The target is a glutathione transferase from Alphaproteobacteria, with the sequence: MTDAPQPVRLVTCSTAPNPRRVNAFLIEKGVEIPKEEIDLATRAHYDPAHLDKFGTHHLPALELSDGSTLTETMAICRYLEALHPEPNLMGATPLELGRIDQWNRRVEFMIMLPAAYVFRHSHPAMATLEVQEPVMSEWHRRPLAKGLEVVEARLRASPFLAGDRFTMADINAYIALDFMRVTKTRVPEDHTATLAWQASLADRPSLQRYVPPAA

The starting design is a 72-residue helical minibinder: EYTPEEKQERALRGLELVIDAIIEEAGSKAAAAELSGVSEAELDEMFDGLRQWAREDPDEFSDFLDAYLDMR

The predicted pose of the binder on its target:
């Protein structure tokens, strides 16, 4: 670990759903790394230098001290966890590693991904910003509803998504469900375990929505 | 902390940058309207609706805009 390249620049947007997750992870770790905060409307993440460096316009993106890079929220968090094992958020035992990863993948595939497609292809304001395909949103509503049921069933049996303690799975799920607020989809009122879990996490500093300072 | 007026100004500025990018990517406003299946006048009305939303609830609008831009 002492020979591992160190984070030198995290390109992020604290108010955007995907990169917000790395920011939340870092707050829970009590770790600070150099951040480049992007106003996405400026399209700085499409600049040729950025695309040449990271291979994608998507955020978050991490540059390391040896010039190498990592993208993808979970990949970045896994590397940061390896550099800073405590407090542990991604697993300390073989079963914990598997269980947390299982729930991270379930949240991403069953909630975040279908919610994004519902948002892009059905939100009325998106009609002015992109070509919408109604079949794309309709196809994803059922998987989204199923994902919410899976989370509810889990939280009826467990205090946190991946077990008895707060982990990256909870950060991931909380932010995915908060993202649903912009999709005009809601956690059903009878998903009382999910709603109670959301309320229990709402005051965590890591999960507060960022309000950008004046320019 | 931003004042209500500062939040509104920032939301509108972000929207105008996005509108400009949409038109630039399409090549013209006429091309952008054609891609959306509307006239240029209808596209202008839709953009005006977004400007109204940004003025009336800049926090909600900014959350929407960042989600849109993140998902692109």
């Amino acid at each position: 670990m002492t020979d591992a390249p160190q984070p030198v620049r995290l390109v992020t947007c604290s108010t955007a759903p995907n990169p917000r997750r790395v920011n939340a992870f870092l707050i829970e770790k009590g770790v600070e790394i150099p951040k480049e905060e992007i106003d996405l409307a400026t399209r700085a993440h499409y600049d040729p230098a950025h695309l040449d460096k990271f291979g994608t316009h998507h955020l978050p993106a991490l540059e390391l001290s040896d010039g190498s890079t990592l993208t993808e929220t979970m990949a970045i968090c896994r590397y940061l966890e390896a550099l800073h094992p405590e407090p542990n958020l991604m697993g300390a035992t073989p079963l914990e590693l598997g269980r947390i990863d299982q729930w991270n993948r379930r949240v991403e595939f069953m909630i975040m991904l279908p919610a994004a497609y519902v948002f892009r292809h059905s939100h009325p304001a998106m009609a002015t910003l992109e070509v919408q395909e109604p079949v794309m949103s309709e196809w994803h509503r059922r998987p989204l509803a199923k994902g919410l049921e899976v989370v509810e069933a889990r939280l009826r049996a467990s205090p946190f998504l991946a077990g008895d303690r707060f982990t990256m799975a909870d950060i991931n799920a909380y932010i995915a469900l908060d993202f649903m607020r912009v999709t005009k989809t809601r956690v059903p009122e009878d998903h009382t375990a999910t709603l109670a879990w959301q309320a229990s996490l709402a005051d965590r500093p890591s999960l507060q929505r960022y309000v950008p300072p004046a320019a | 902390e931003y004042t209500p007026e500062e939040k509104q100004e920032r939301a509108l500025r972000g929207l105008e940058l996005v509108i400009d990018a949409i038109i630039e990517e399409a090549g013209s406003k006429a091309a952008a309207a054609e891609l959306s299946g509307v006239s240029e006048a209808e596209l202008d009305e839709m953009f005006d609706g977004l400007r109204q939303w940004a003025r009336e609830d800049p926090d909600e609008f900014s959350d929407f805009l960042d989600a849109y831009l993140d998902m692109r």

The site on the target combines a largely hydrophobic surface (P17, F119, M126 and F179) with polar T15 and N18, a loop at T128–V131, the D39–R43 stretch and the C-terminal tail. The binder's fourth helix supplies much of the interface, assisted by its first and third. All structures and binding outcomes described here come from computation rather than measurement.

## Candidate 1: Y2K

Binder Y2, in the N-terminal loop, lies against target V211–A214 and hydrogen-bonds to that tail's backbone. With Y2K in place, the binder is predicted to bind about as before. Lysine finds no lasting contact, which suggests that the tyrosine's hold on the tail contributes little. The starting design is retained.

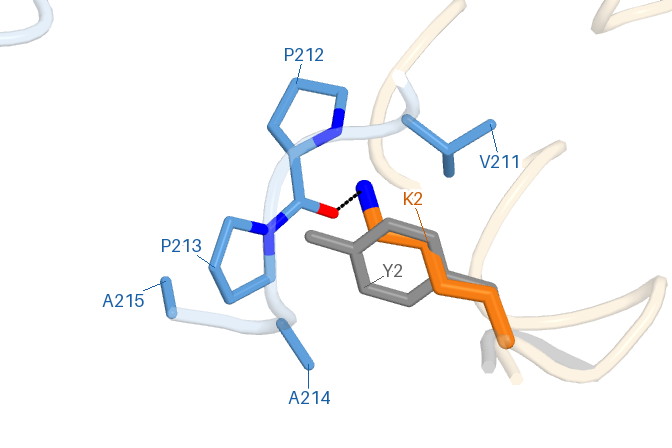
Y2K beside target V211–A215, with the old side chain in gray, the new one in orange and target residues in blue. In every panel, a dashed line is a polar contact in that particular model; the discussion ignores those that don't recur across predictions.

## Candidate 2: D70N

In the binder's fourth helix, D70 rests against target A16, P17 and N18, hydrogen-bonding to both the backbone and side chain of N18. Predicted binding after D70N deteriorates sharply. The complex cannot be modelled reliably, so the new contacts are unknown. Asparagine is similar in size but neutral, with a donor in place of one acceptor oxygen, so the site probably depends on the carboxylate. D70 stays.

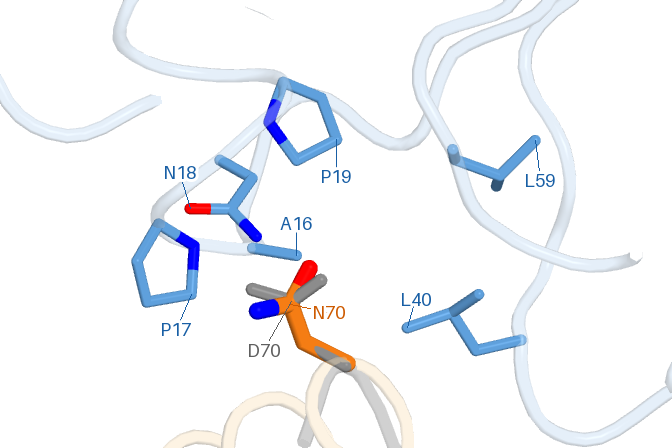
D70N with target A16–P19, L40 and L59.

## Candidate 3: L69F

The neighboring binder residue, L69, contacts target L40 and A41. With L69F applied, binding is expected to be reduced. No dependable placement of the binder emerges, although a rigid aromatic ring may be too bulky for the space leucine fills. The change is dropped.

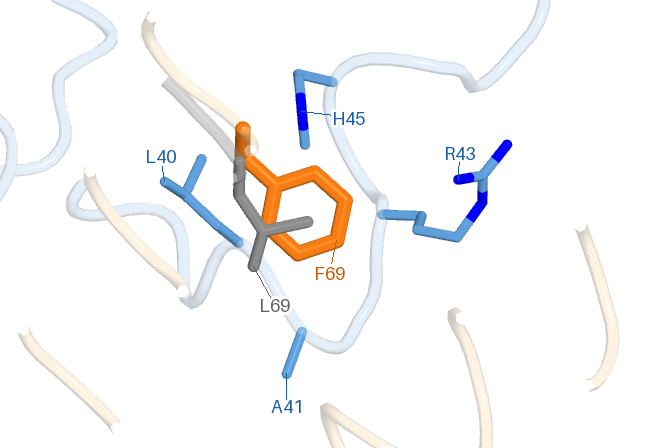
L69F near target L40, A41, R43 and H45.

## Candidate 4: F47W

F47, in the binder's third helix, leans on target T128. The computed outcome of F47W is a more stable complex. Tryptophan keeps that contact and adds a hydrogen bond to T128, which binder L43 now also touches. The indole likely suits threonine because it offers an NH donor alongside a broad nonpolar face. This becomes the best design so far.

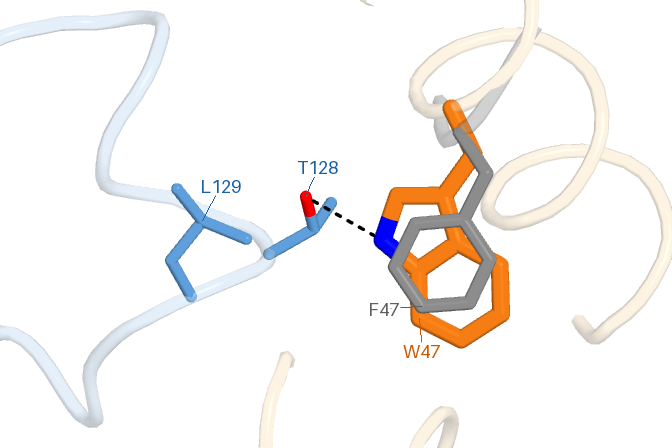
F47W beside target T128 and L129.

## Candidate 5: D70Q

This change lengthens and neutralizes binder D70, the hydrogen-bonding partner of target N18. Once D70Q is introduced, the binder is predicted to bind more loosely than the best design so far. Glutamine still bonds to the backbone of N18, but loses the bond to its side chain and the contact with target A16. Binder Y68 and M71 also lose some packing. Both reach and charge may matter, and aspartate is kept.

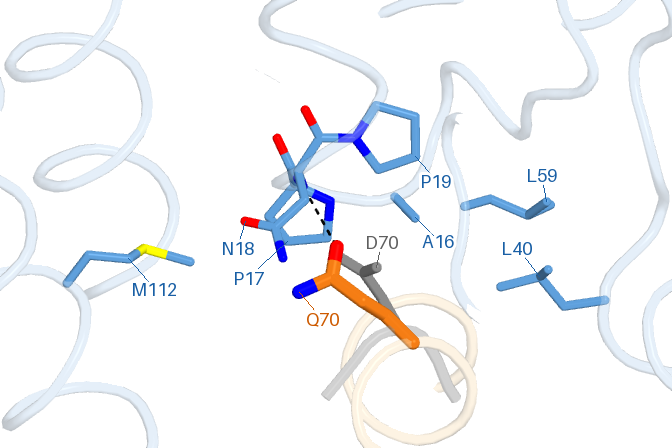
D70Q among target A16–P19, L40, L59 and M112.

## Candidate 6: E1M

The binder's first residue, E1, only grazes target P213–A215. Modelled binding after E1M remains comparable. Methionine merely brushes target A214, so neither side chain seems engaged enough to matter. The change is not carried forward.

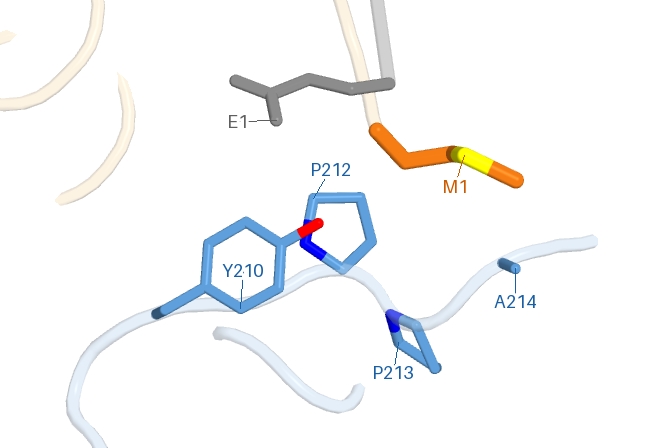
E1M near target Y210 and P212–A214.

## Candidate 7: A67L

From the fourth helix, binder A67 faces target P17, F119 and F179. With A67L applied, predicted binding is maintained. Leucine meets the same hydrophobic partners, but among other shifts, binder Y68 loses target F119 and binder M71 loses target P17. The added bulk may simply redistribute the packing. Alanine stays.

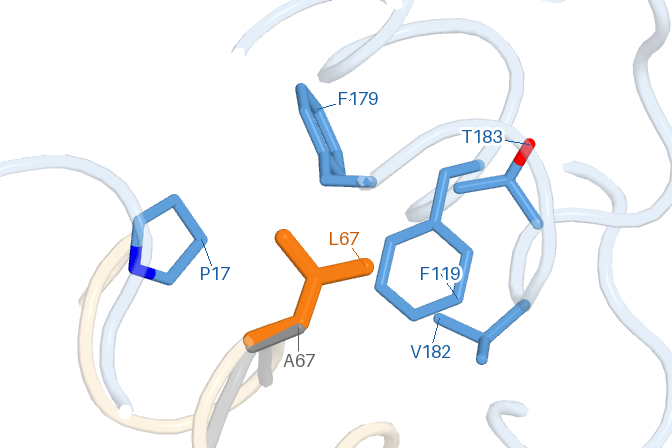
A67L with target P17, F119, F179, V182 and T183.

## Candidate 8: D63P

Binder D63, earlier in the same helix, forms a salt bridge with target R181. The predicted effect of D63P is to destabilize the complex. Proline makes no persistent contact with the target. It removes the charge and lacks the backbone NH used in helical hydrogen bonding, and either could account for the loss. D63 is retained.

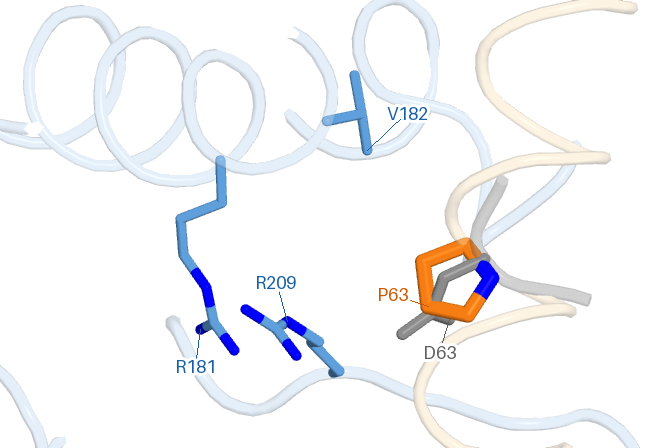
D63P near target R181, V182 and R209.

## Candidate 9: G14R

G14, in the binder's first helix, scarcely reaches target A41. Once G14R is made, the binder is expected to bind more tightly. Arginine lies against target D39 and A41 and forms a salt bridge with D39. Its long, positive side chain plausibly spans a gap that glycine leaves open. G14R joins F47W in the best design so far.

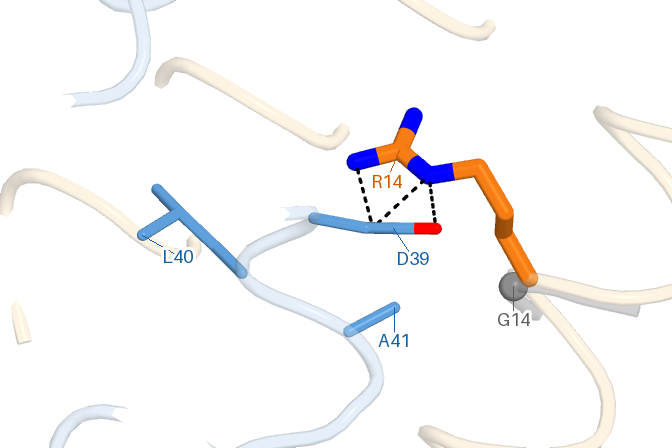
G14R beside target D39, L40 and A41.

## Candidate 10: S36F+Y68V

Binder S36, in the second helix, makes only glancing contact with target A127 and T128. Binder Y68, in the fourth, sits against target F119, M126 and L129 and hydrogen-bonds to the L129 backbone. Computed binding after S36F+Y68V improves.

F36 spreads across the target's T128–V131 loop, while the smaller V68 keeps F119 and M126 but gives up L129. New hydrogen bonds link binder W47 to the backbone of target T128, and the backbone of binder M71 to target R120. Fuller coverage of the loop is a likely explanation, though this comparison cannot separate the two changes. Both are carried forward.

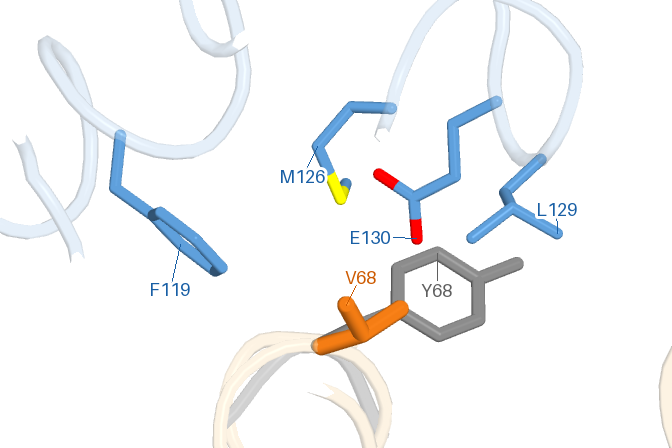
Y68V with target F119, M126, L129 and E130.

## Candidate 11: F36S

Binder F36, which covers target T128–V131, returns to serine while V68 remains. With F36S applied, modelled binding is reduced. Serine hardly meets the loop, and binder W47 loses its bond to the backbone of target T128. This isolates a contribution from phenylalanine, which probably both supplies contact surface and helps seat the loop against W47. F36 is kept.

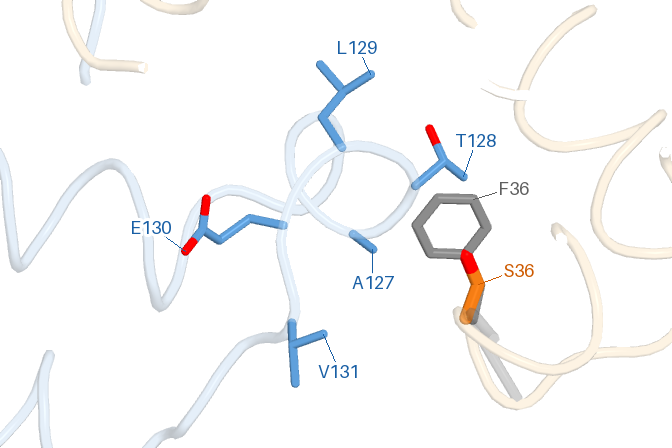
F36S alongside target A127–V131.

## Candidate 12: D66N+R72A

Binder D66, in the fourth helix, touches target T15 and A16 and hydrogen-bonds to T15. The binder's terminal R72 forms a salt bridge with target E130 and hydrogen bonds with target L129 and H57, though it lies near the like charge of target R43. The expected outcome of D66N+R72A is a less stable complex.

N66 preserves the aspartate's contacts, whereas A72 retains only its backbone bond to H57. The lost arginine interactions are a plausible cause, but neither change is tested alone. The pair is set aside.

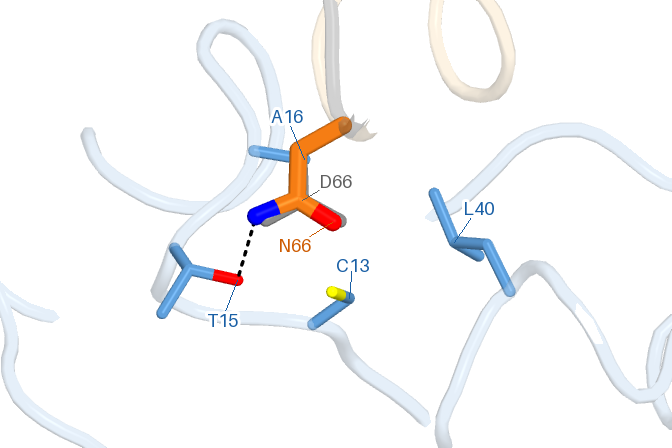
D66N near target C13, T15, A16 and L40.

## Candidate 13: F36H+D70S

These changes replace binder F36, on the target's T128–V131 loop, and binder D70, at target A16–N18. Once F36H+D70S is introduced, the binder is predicted to bind far more loosely. Histidine touches less of the loop, although it hydrogen-bonds to the backbone of target A127 and E130. Serine loses the bonds to N18 altogether. That loss fits the earlier results at position 70, but histidine may share responsibility. Neither change is kept.

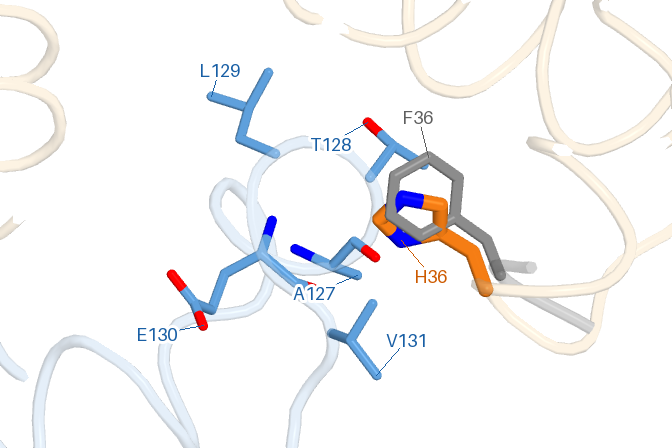
F36H alongside target A127–V131.

## Candidate 14: D70T+R72E

Here binder D70, bonded to target N18, changes together with binder R72, paired with target E130. Predicted binding after D70T+R72E deteriorates greatly. Threonine touches target A16 and P17 without bonding to N18, and glutamate keeps only the backbone bond to target H57. Binder D59 also loses its salt bridge with target R209. The combined loss of polar contacts probably explains the decline, and the best design so far stands.

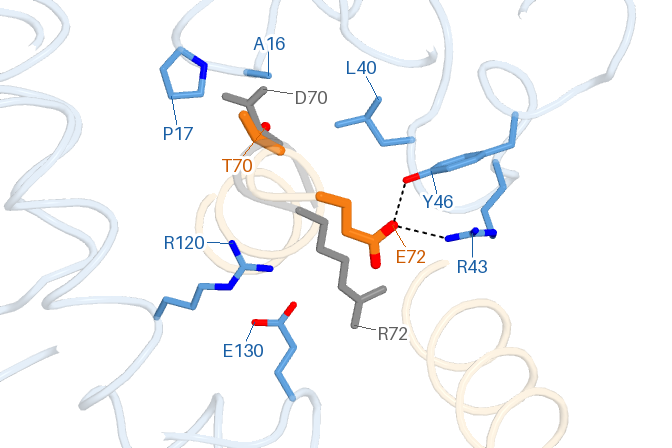
D70T+R72E with target A16, P17, L40, R43, Y46, R120 and E130.

## Candidate 15: A67V

Binder A67, against target P17, F119 and F179, now takes a short branched side chain. With A67V applied, binding is expected to be maintained. Valine adds target V182 to those partners, while binder D59 loses its contacts with target R209. As with leucine, the site appears to accommodate extra bulk without a net gain. Alanine remains.

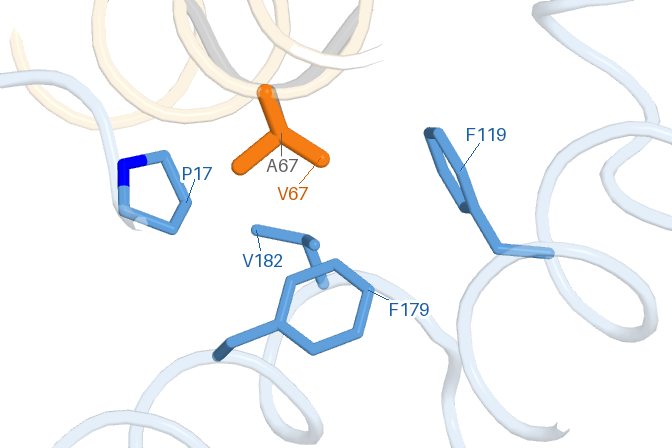
A67V among target P17, F119, F179 and V182.

## The resulting design and the target's preferences

The best design overall is candidate 10, which carries G14R+S36F+F47W+Y68V and is predicted to bind far better than the start.

Its sequence is: EYTPEEKQERALRRLELVIDAIIEEAGSKAAAAELFGVSEAELDEMWDGLRQWAREDPDEFSDFLDAVLDMR

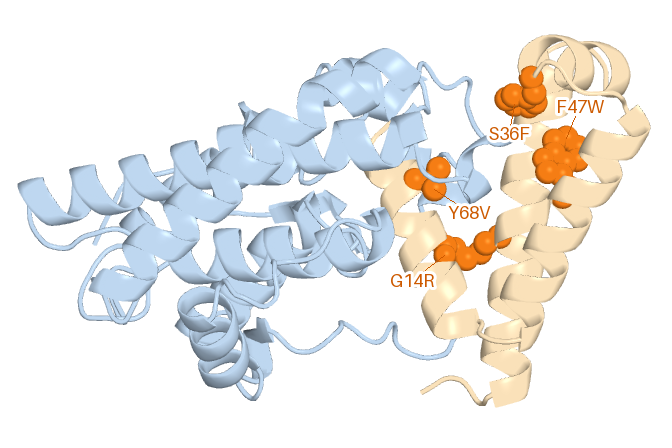
The final complex, with the target in pale blue, the binder in pale orange and side chains that differ from the start as orange spheres.

Above all, the predictions favor aspartate at binder position 70, hydrogen-bonded to target N18. They also favor aromatic side chains against the target's T128–V131 loop, with phenylalanine at binder position 36 and tryptophan at 47, and arginine at 14 to pair with target D39. Binder F64, A67, V68 and M71 cover the hydrophobic surface, although F64 and M71 are untested and V68 has no demonstrated benefit of its own. Binder L69 and D63 are worth preserving, as is R72, on the weaker evidence of paired changes.

The predictions disfavor neutral replacements for binder D70, phenylalanine at 69, proline at 63 and serine at 36. They offer little reason to enlarge position 67 or to adjust the binder's first two residues.